Scientist: The target is a thioredoxin domain-containing protein from Mesangiospermae: MGGKTKFSLKQMEGGEEPSWTEEDKSKELQGTGLKLPLNRHGNLKSASSDQKLTLILQSIRSSKTPAVINYGASWCHVCSQILPKFCQFSNNFRRLSFVYADIDECPETTQHIRYTPTFHFFRDGERVDEMLGAGEERLQDRLWLHS

The starting nanobody, numbered sequentially along its chain, is: QVQLVESGGGLVQAGGSLRLSCAASGLTSSLIMMAWFRRAPGKEREFVAAIILKSGKIYYADSVKGRFTISRDHAKNTVSLQMNSLRPEDTAVYYCAARGGQGGIRVDNEDFYDYWGQGTRVTVSA

Folding the sequences together gives this model.
Amino acid sequence: MGGKTKFSLKQMEGGEEPSWTEEDKSKELQGTGLKLPLNRHGNLKSASSDQKLTLILQSIRSSKTPAVINYGASWCHVCSQILPKFCQFSNNFRRLSFVYADIDECPETTQHIRYTPTFHFFRDGERVDEMLGAGEERLQDRLWLHS
Amino acid sequence: QVQLVESGGGLVQAGGSLRLSCAASGLTSSLIMMAWFRRAPGKEREFVAAIILKSGKIYYADSVKGRFTISRDHAKNTVSLQMNSLRPEDTAVYYCAARGGQGGIRVDNEDFYDYWGQGTRVTVSA
């Protein structure tokens, strides 16, 4: 009774169309070379290009969904240290949209980012807060404040 | 260790151009970023431009944006600063700087750079 038959029958019946599927999330975050916690609520995505980040920012602005964007880089050690915790927080703060953006993969849309890591918090389509640097407790406090 | 040597400074008339070069030698494979800073007479050293070596991402101070261009020659481990439309207020000693650590970046903070050249003087006459 192969899982293959089960997958085929189950997969194709839905009207499900998220452009950022679980496979996309896993692939993009996997490119960091880090063992990352599983995102359970579908509220975590990454931007691997200026085009994707532009679309994400437009979506945040139009939907007014509360969001946090983690701007980092693959060579930034402190960015790598905080990223697993950022991913874990996406499970704890399910009402927030969590976004990771690599400043080298998004060079034009991240020109204003001069520190890594930088966290931007959005509410009602506007940026309402900025946290510079990597502090787990500071990040958790800001997430609670803006949740 | 990394050593940085600047060249290309000199005297130029306002509206003119100069090209500065910074040659890096030593353990250059560990470098993440290279930058130009400058110190005008009586002022503190200030950020001019930087390039992330791995990605080619570039940053400029607002005061030079559109007039200066930072670039990299991979084959020669050289970073250059093309300075156009020069003004008397661009008169300064220009320093090449490099970041080799693995922490995050703070592009415009001189304390973030591990290696410094001795500087090259640029004088822009009115």

Colleague: All structures and binding effects here are predictions, so experiments might show otherwise.

Scientist: I can only afford mutations that improve binding. Does S55R qualify?

Colleague: It doesn't; predicted binding is about level, so the starting design stays. In CDR2, Ser55 hydrogen-bonds to the target's Asp104. Arginine still rests against Asp104 but trades that bond for a salt bridge with neighbouring Glu105, while the binder's Lys54 gains contact with target Trp75. These changes apparently cancel out.

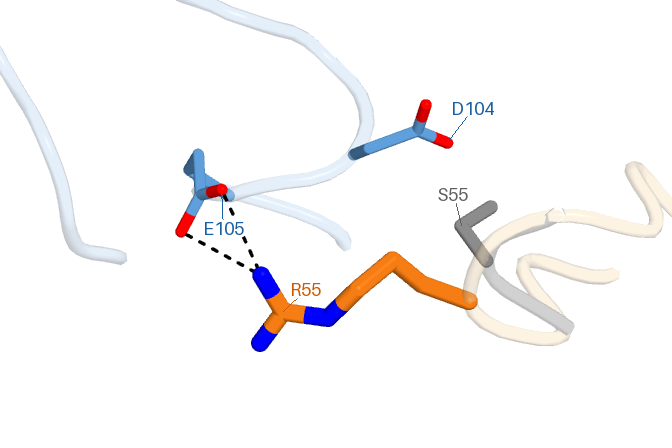
S55R beside target Asp104 and Glu105, with the old side chain gray, the new one orange and target residues blue. In every panel, a dashed line is a polar contact in that particular model; some don't hold up in repeat predictions, and the text doesn't count them.

Scientist: Is Y59S expected to enhance or reduce affinity?

Colleague: It's expected to reduce it sharply. Tyr59 in CDR2 hydrogen-bonds to the target's Ile113 backbone and lies against Arg114. Serine is probably too short for either role, and the design has no reliable binding pose.

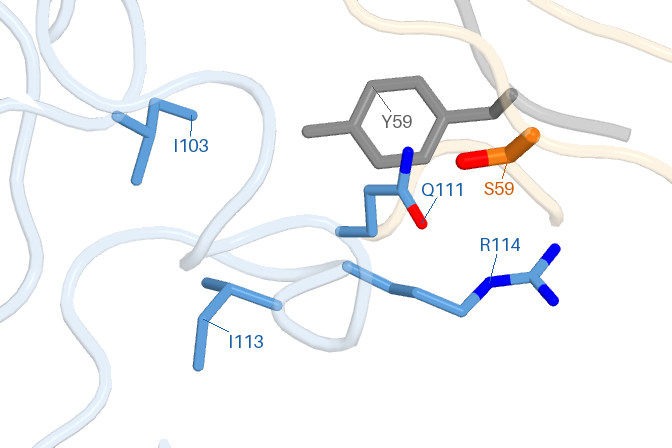
Y59S with target Ile113 and Arg114.

Scientist: I'm thinking about R106L. Worth it?

Colleague: Probably not; binding is predicted to fall steeply. Arg106 in CDR3 leans on the target's Tyr115. Leucine could in principle cover a ring too, but the binder's placement becomes uncertain, suggesting this position prefers a polar side chain.

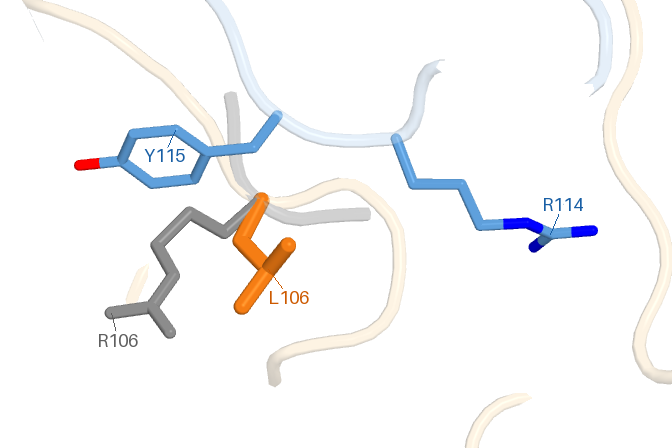
R106L with target Arg114 and Tyr115.

Scientist: Does R106D earn a place in my budget?

Colleague: It does; predicted binding rises, making this the best design so far. Aspartate touches the target's Tyr115 as arginine did, so contacts alone don't explain the gain. A negative charge may sit better near the target's positive Arg114.

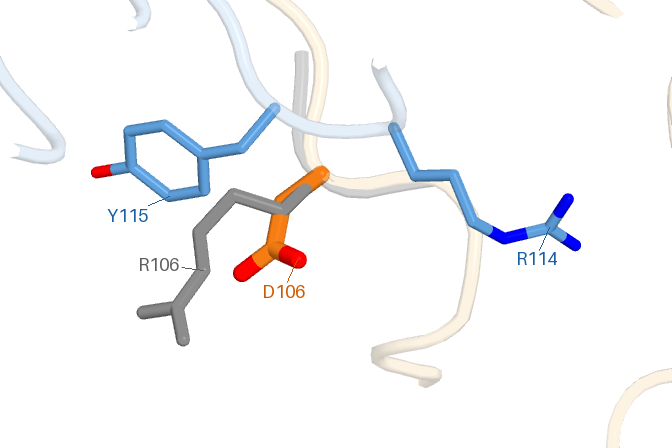
R106D with target Arg114 and Tyr115.

Scientist: With R106D carried forward, should I52G+I105Q raise or lower affinity?

Colleague: A large drop is expected. The binder's Ile52 in CDR2 and Ile105 in CDR3 both contact target Trp75, and without them no dependable pose emerges. Lost hydrophobic packing is a likely cause, though neither mutation can be singled out.

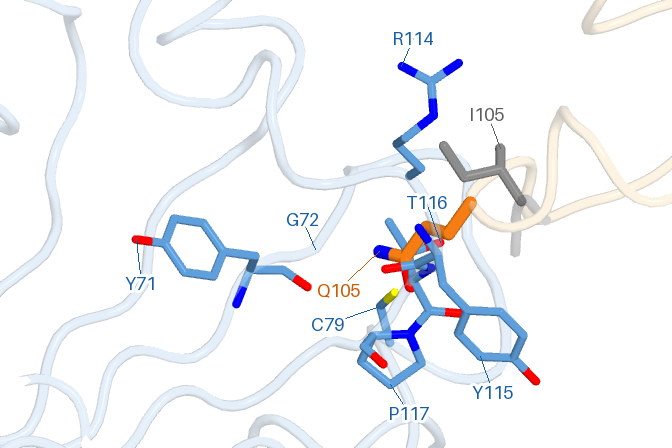
I105Q laid onto the earlier design's pose, near target Arg114, Tyr115 and Thr116.

Scientist: Is V107E worth making?

Colleague: Probably not; predicted binding is far weaker. Val107 in CDR3 nestles against the target's Arg114, and their backbones hydrogen-bond. Glutamate leaves the pose unresolved. Although it could attract arginine, this spot seems to need compact, nonpolar packing.

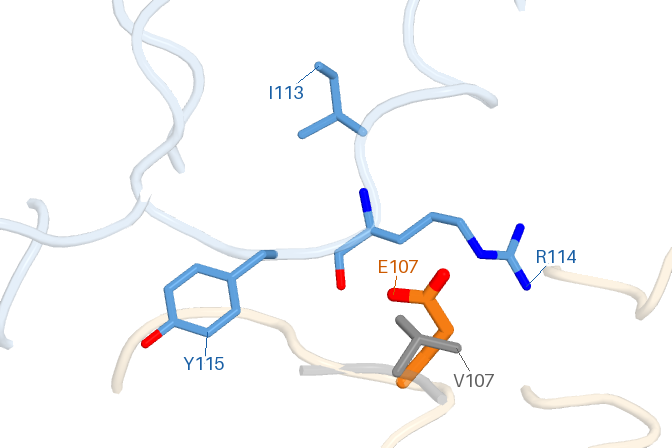
V107E laid onto the earlier design's pose, near target Ile113, Arg114 and Tyr115.

Scientist: Does I52V+S55H qualify as an improvement?

Colleague: It doesn't; computed binding drops a long way. The shorter valine only grazes target Trp75, and histidine touches target Asp104 without serine's hydrogen bond. The binder's Lys57 and Tyr59 also lose bonds to the target backbone, so the pair may unsettle CDR2.

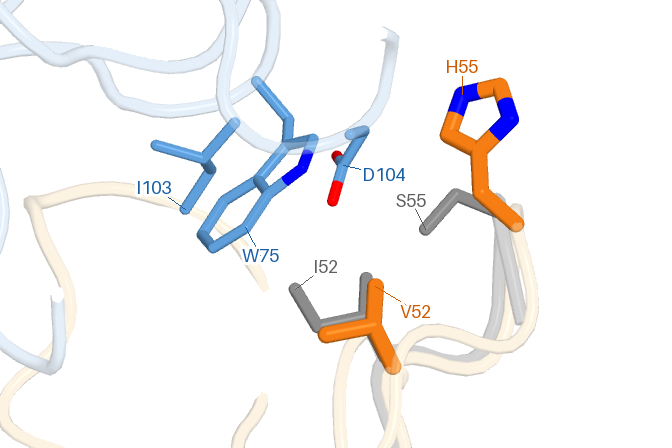
I52V+S55H with target Trp75, Ile103 and Asp104.

Scientist: Which way should K57L move affinity?

Colleague: It's expected to go down. Lys57 in CDR2 contacts the target's Ile103 and Pro107, hydrogen-bonding to Thr110 and the Pro107 backbone. Leucine keeps the packing and touches target Gln111, but cannot make those bonds, and the binder's Ile58 loses its backbone bond to Gln111. Packing alone seems insufficient here.

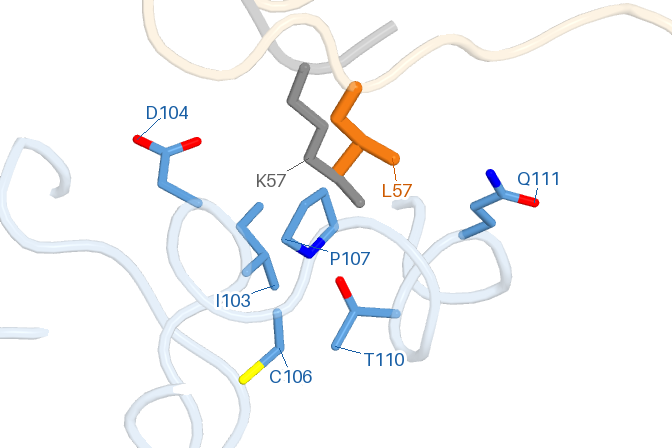
K57L with target Ile103, Pro107, Thr110 and Gln111.

Scientist: What about K57R? Worth it?

Colleague: Probably, yes. A gain is predicted, and it joins R106D in the best design so far. Arginine hydrogen-bonds to the target's Ile103 and Thr110 backbones and the Thr110 side chain. Its broad donor group plausibly suits these oxygens, outweighing the lost Pro107 contacts and the lost bond from binder Ile58. The binder's Gln102 and Phe112 also gain packing against target His77 and Tyr115, respectively.

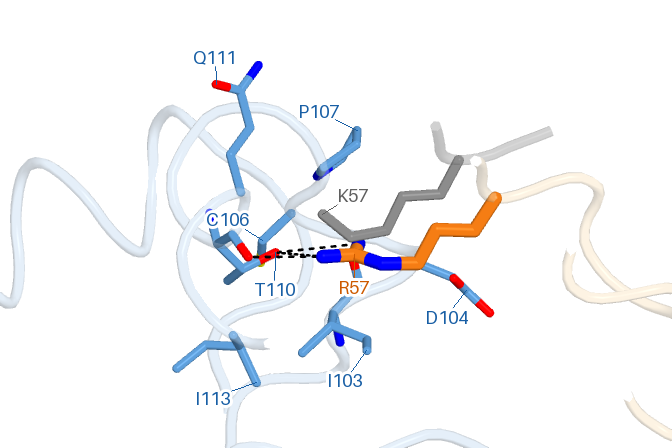
K57R with target Ile103, Pro107 and Thr110.

Scientist: Would Y59L make the cut?

Colleague: No; modelled binding is much weaker. Leucine loses tyrosine's hydrogen bond and scarcely reaches the target's Ile113 and Arg114. The new packing by binder Gln102 and Phe112 disappears too. As with serine, the missing ring and distant hydroxyl probably matter.

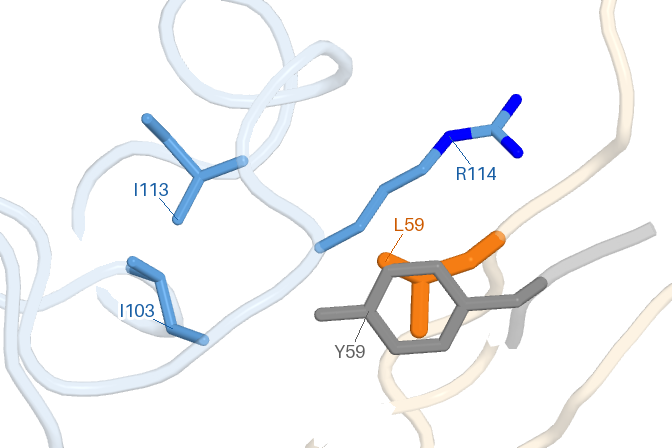
Y59L with target Ile103, Ile113 and Arg114.

Scientist: Is S55F+R57Y expected to be enhancing or reducing?

Colleague: Strongly reducing, by prediction, with no trustworthy pose. The pair replaces the side chains that hydrogen-bond to the target's Ile103, Asp104 and Thr110. Two bulky rings may fit this polar arrangement poorly, but their effects can't be separated.

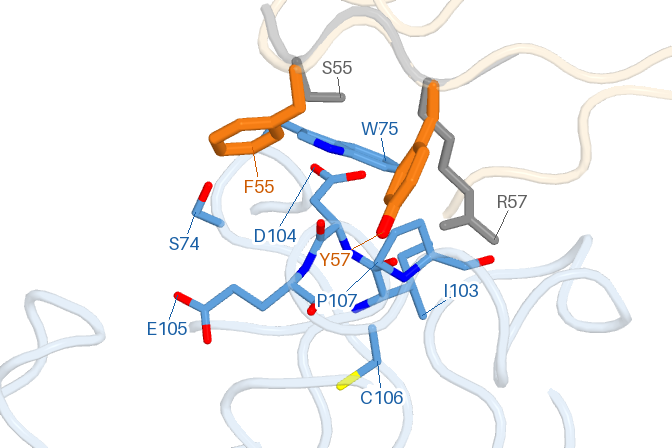
S55F+R57Y laid onto the earlier design's pose, near target Ile103, Asp104 and Pro107.

Scientist: I'm considering R99F+Q102D in CDR3. Is it worthwhile?

Colleague: Probably, yes; binding is predicted to improve, so both enter the best design so far. Gln102 touched and hydrogen-bonded to the target's His77, whereas Asp102 bonds backbone to backbone with target Val78. Binder position 99 has no steady target contact before or after. The loop may settle better, but neither mutation can take the credit alone.

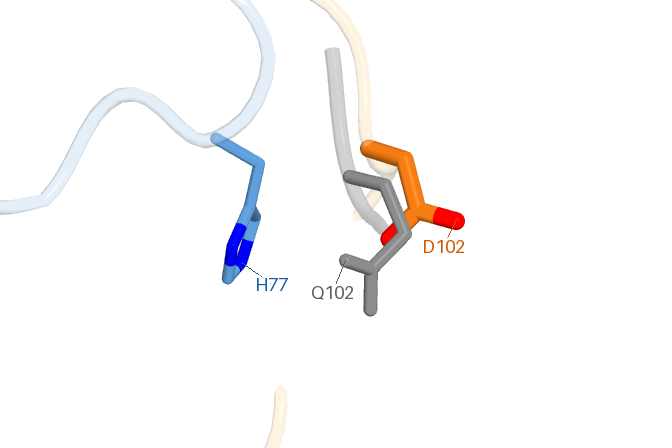
Q102D with target His77.

Scientist: On that background, does D102K+I105W deserve the expense?

Colleague: It doesn't; predicted binding falls heavily. Lysine loses the bond to target Val78 and merely brushes His77. Tryptophan spreads across more of the target but loses one of isoleucine's bonds to Thr116, and the backbone bond from binder framework residue Tyr60 to target Arg114 goes. Charge reversal, bulk or both could be responsible.

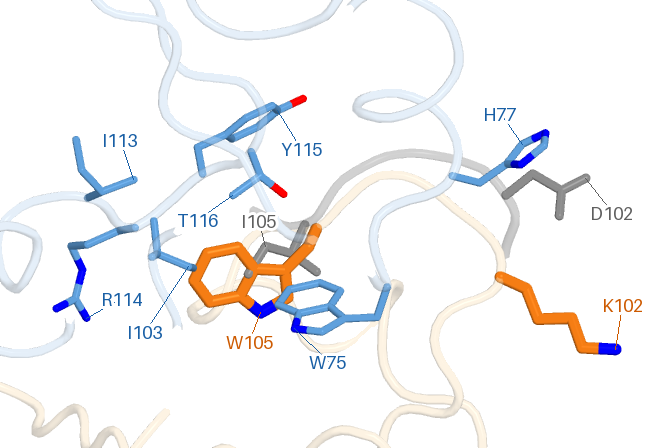
D102K+I105W with target Trp75, His77, Arg114 and Thr116.

Scientist: Would I105F alone strengthen or weaken binding?

Colleague: It's expected to weaken it greatly. Phenylalanine keeps contact with target Trp75 and the backbone pairing with Thr116, but loses the packing and additional bond to Thr116. Binder Tyr60 again lets go of Arg114. A ring may be the wrong shape for this space.

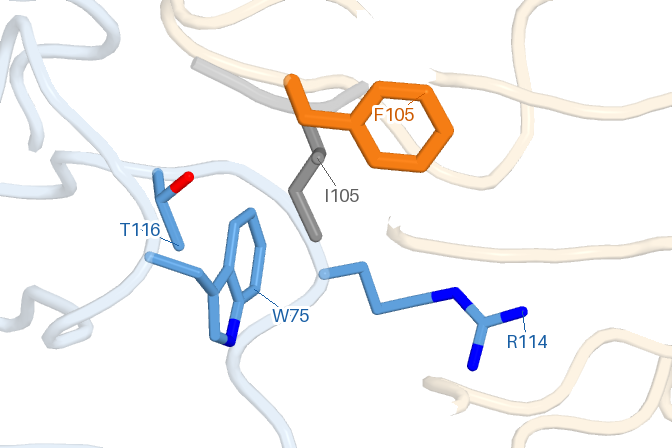
I105F with target Trp75, Arg114 and Thr116.

Scientist: And is I105E worth a try?

Colleague: Probably not; a large loss is predicted, with no well-defined pose. Glutamate would put a charge where isoleucine meets the target's Trp75 and Thr116, and shielding it from water is probably costly.

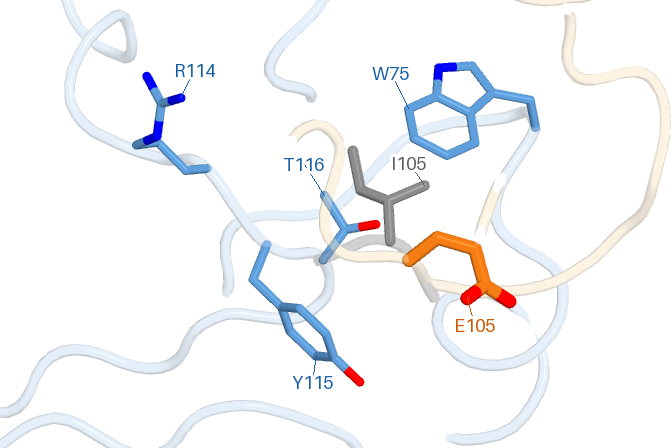
I105E with target Trp75, Tyr115 and Thr116.

Scientist: Does G104T meet my bar?

Colleague: No; computed binding is far lower. Gly104 in CDR3 skims the target's Cys76, Val78 and Thr116. Threonine contacts target Tyr115, but binder Tyr60 and Ile105 lose backbone bonds to Arg114 and Thr116, respectively. A side chain here may push the loop out of place.

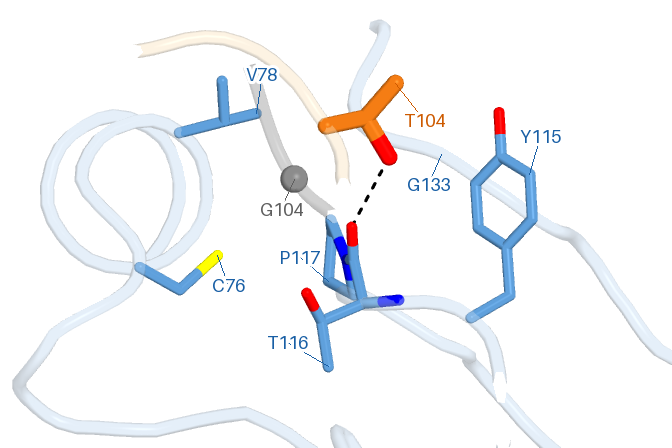
G104T with target Cys76, Val78, Tyr115 and Thr116.

Scientist: Should I expect higher or lower affinity from I52L+G104M?

Colleague: Much lower, according to the prediction. Leucine keeps contact with target Trp75, methionine reaches Tyr115, and binder Arg57 and Phe99 gain contacts, yet Tyr60 loses its bond to target Arg114. The resemblance to G104T suggests glycine matters, although I52L may contribute.

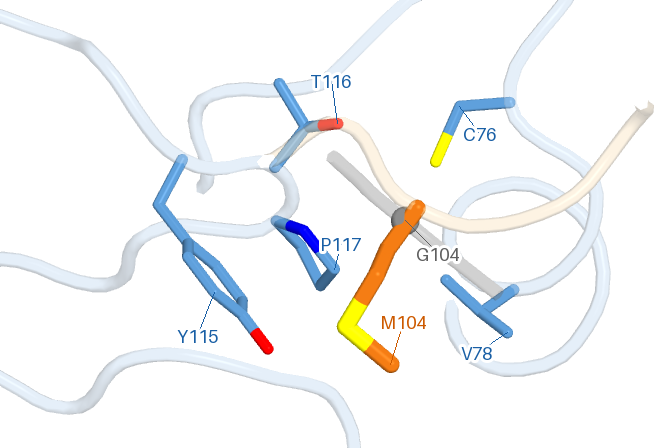
G104M with target Cys76, Val78, Tyr115 and Thr116.

Scientist: Which design is best overall?

Colleague: The one carrying K57R+R99F+Q102D+R106D, predicted to bind far better than the start, with a confidently modelled interface: QVQLVESGGGLVQAGGSLRLSCAASGLTSSLIMMAWFRRAPGKEREFVAAIILKSGRIYYADSVKGRFTISRDHAKNTVSLQMNSLRPEDTAVYYCAAFGGDGGIDVDNEDFYDYWGQGTRVTVSA

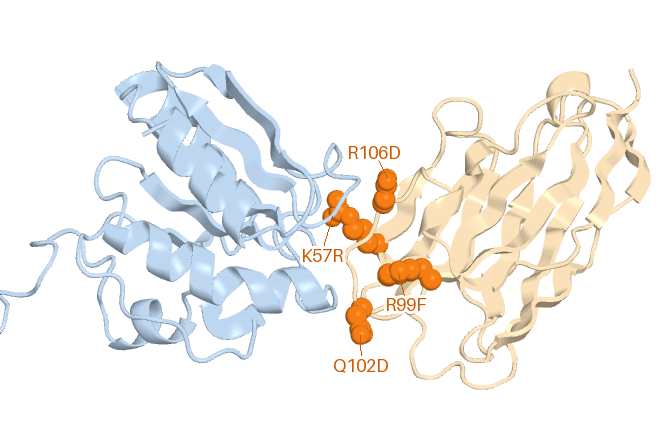
The final complex, with the target pale blue, the binder pale orange and side chains that differ from the start as orange spheres.

Scientist: What does this target want from a binder?

Colleague: The predictions favor aliphatic packing around the target's Trp75, supplied by binder Ile32, Ile52 and Ile105. They also favor backbone pairing from CDR3, with Asp102, Ile105 and Val107 meeting target Val78, Thr116 and Arg114. That arginine is further held by the binder's Tyr59 ring, Tyr60 backbone and Asp108 salt bridge, and aspartate is the preferred residue tried at nearby binder position 106.

In CDR2, they favor hydrogen-bonding side chains: Ser55, where arginine does about as well, Arg57 and Tyr59. Phe99 and Asp102 are supported only as a pair. The predictions argue against leucine at binder positions 57 or 106, shrinking Tyr59, adding a side chain at Gly104, putting a ring or polar group at 105, and placing glutamate at 107.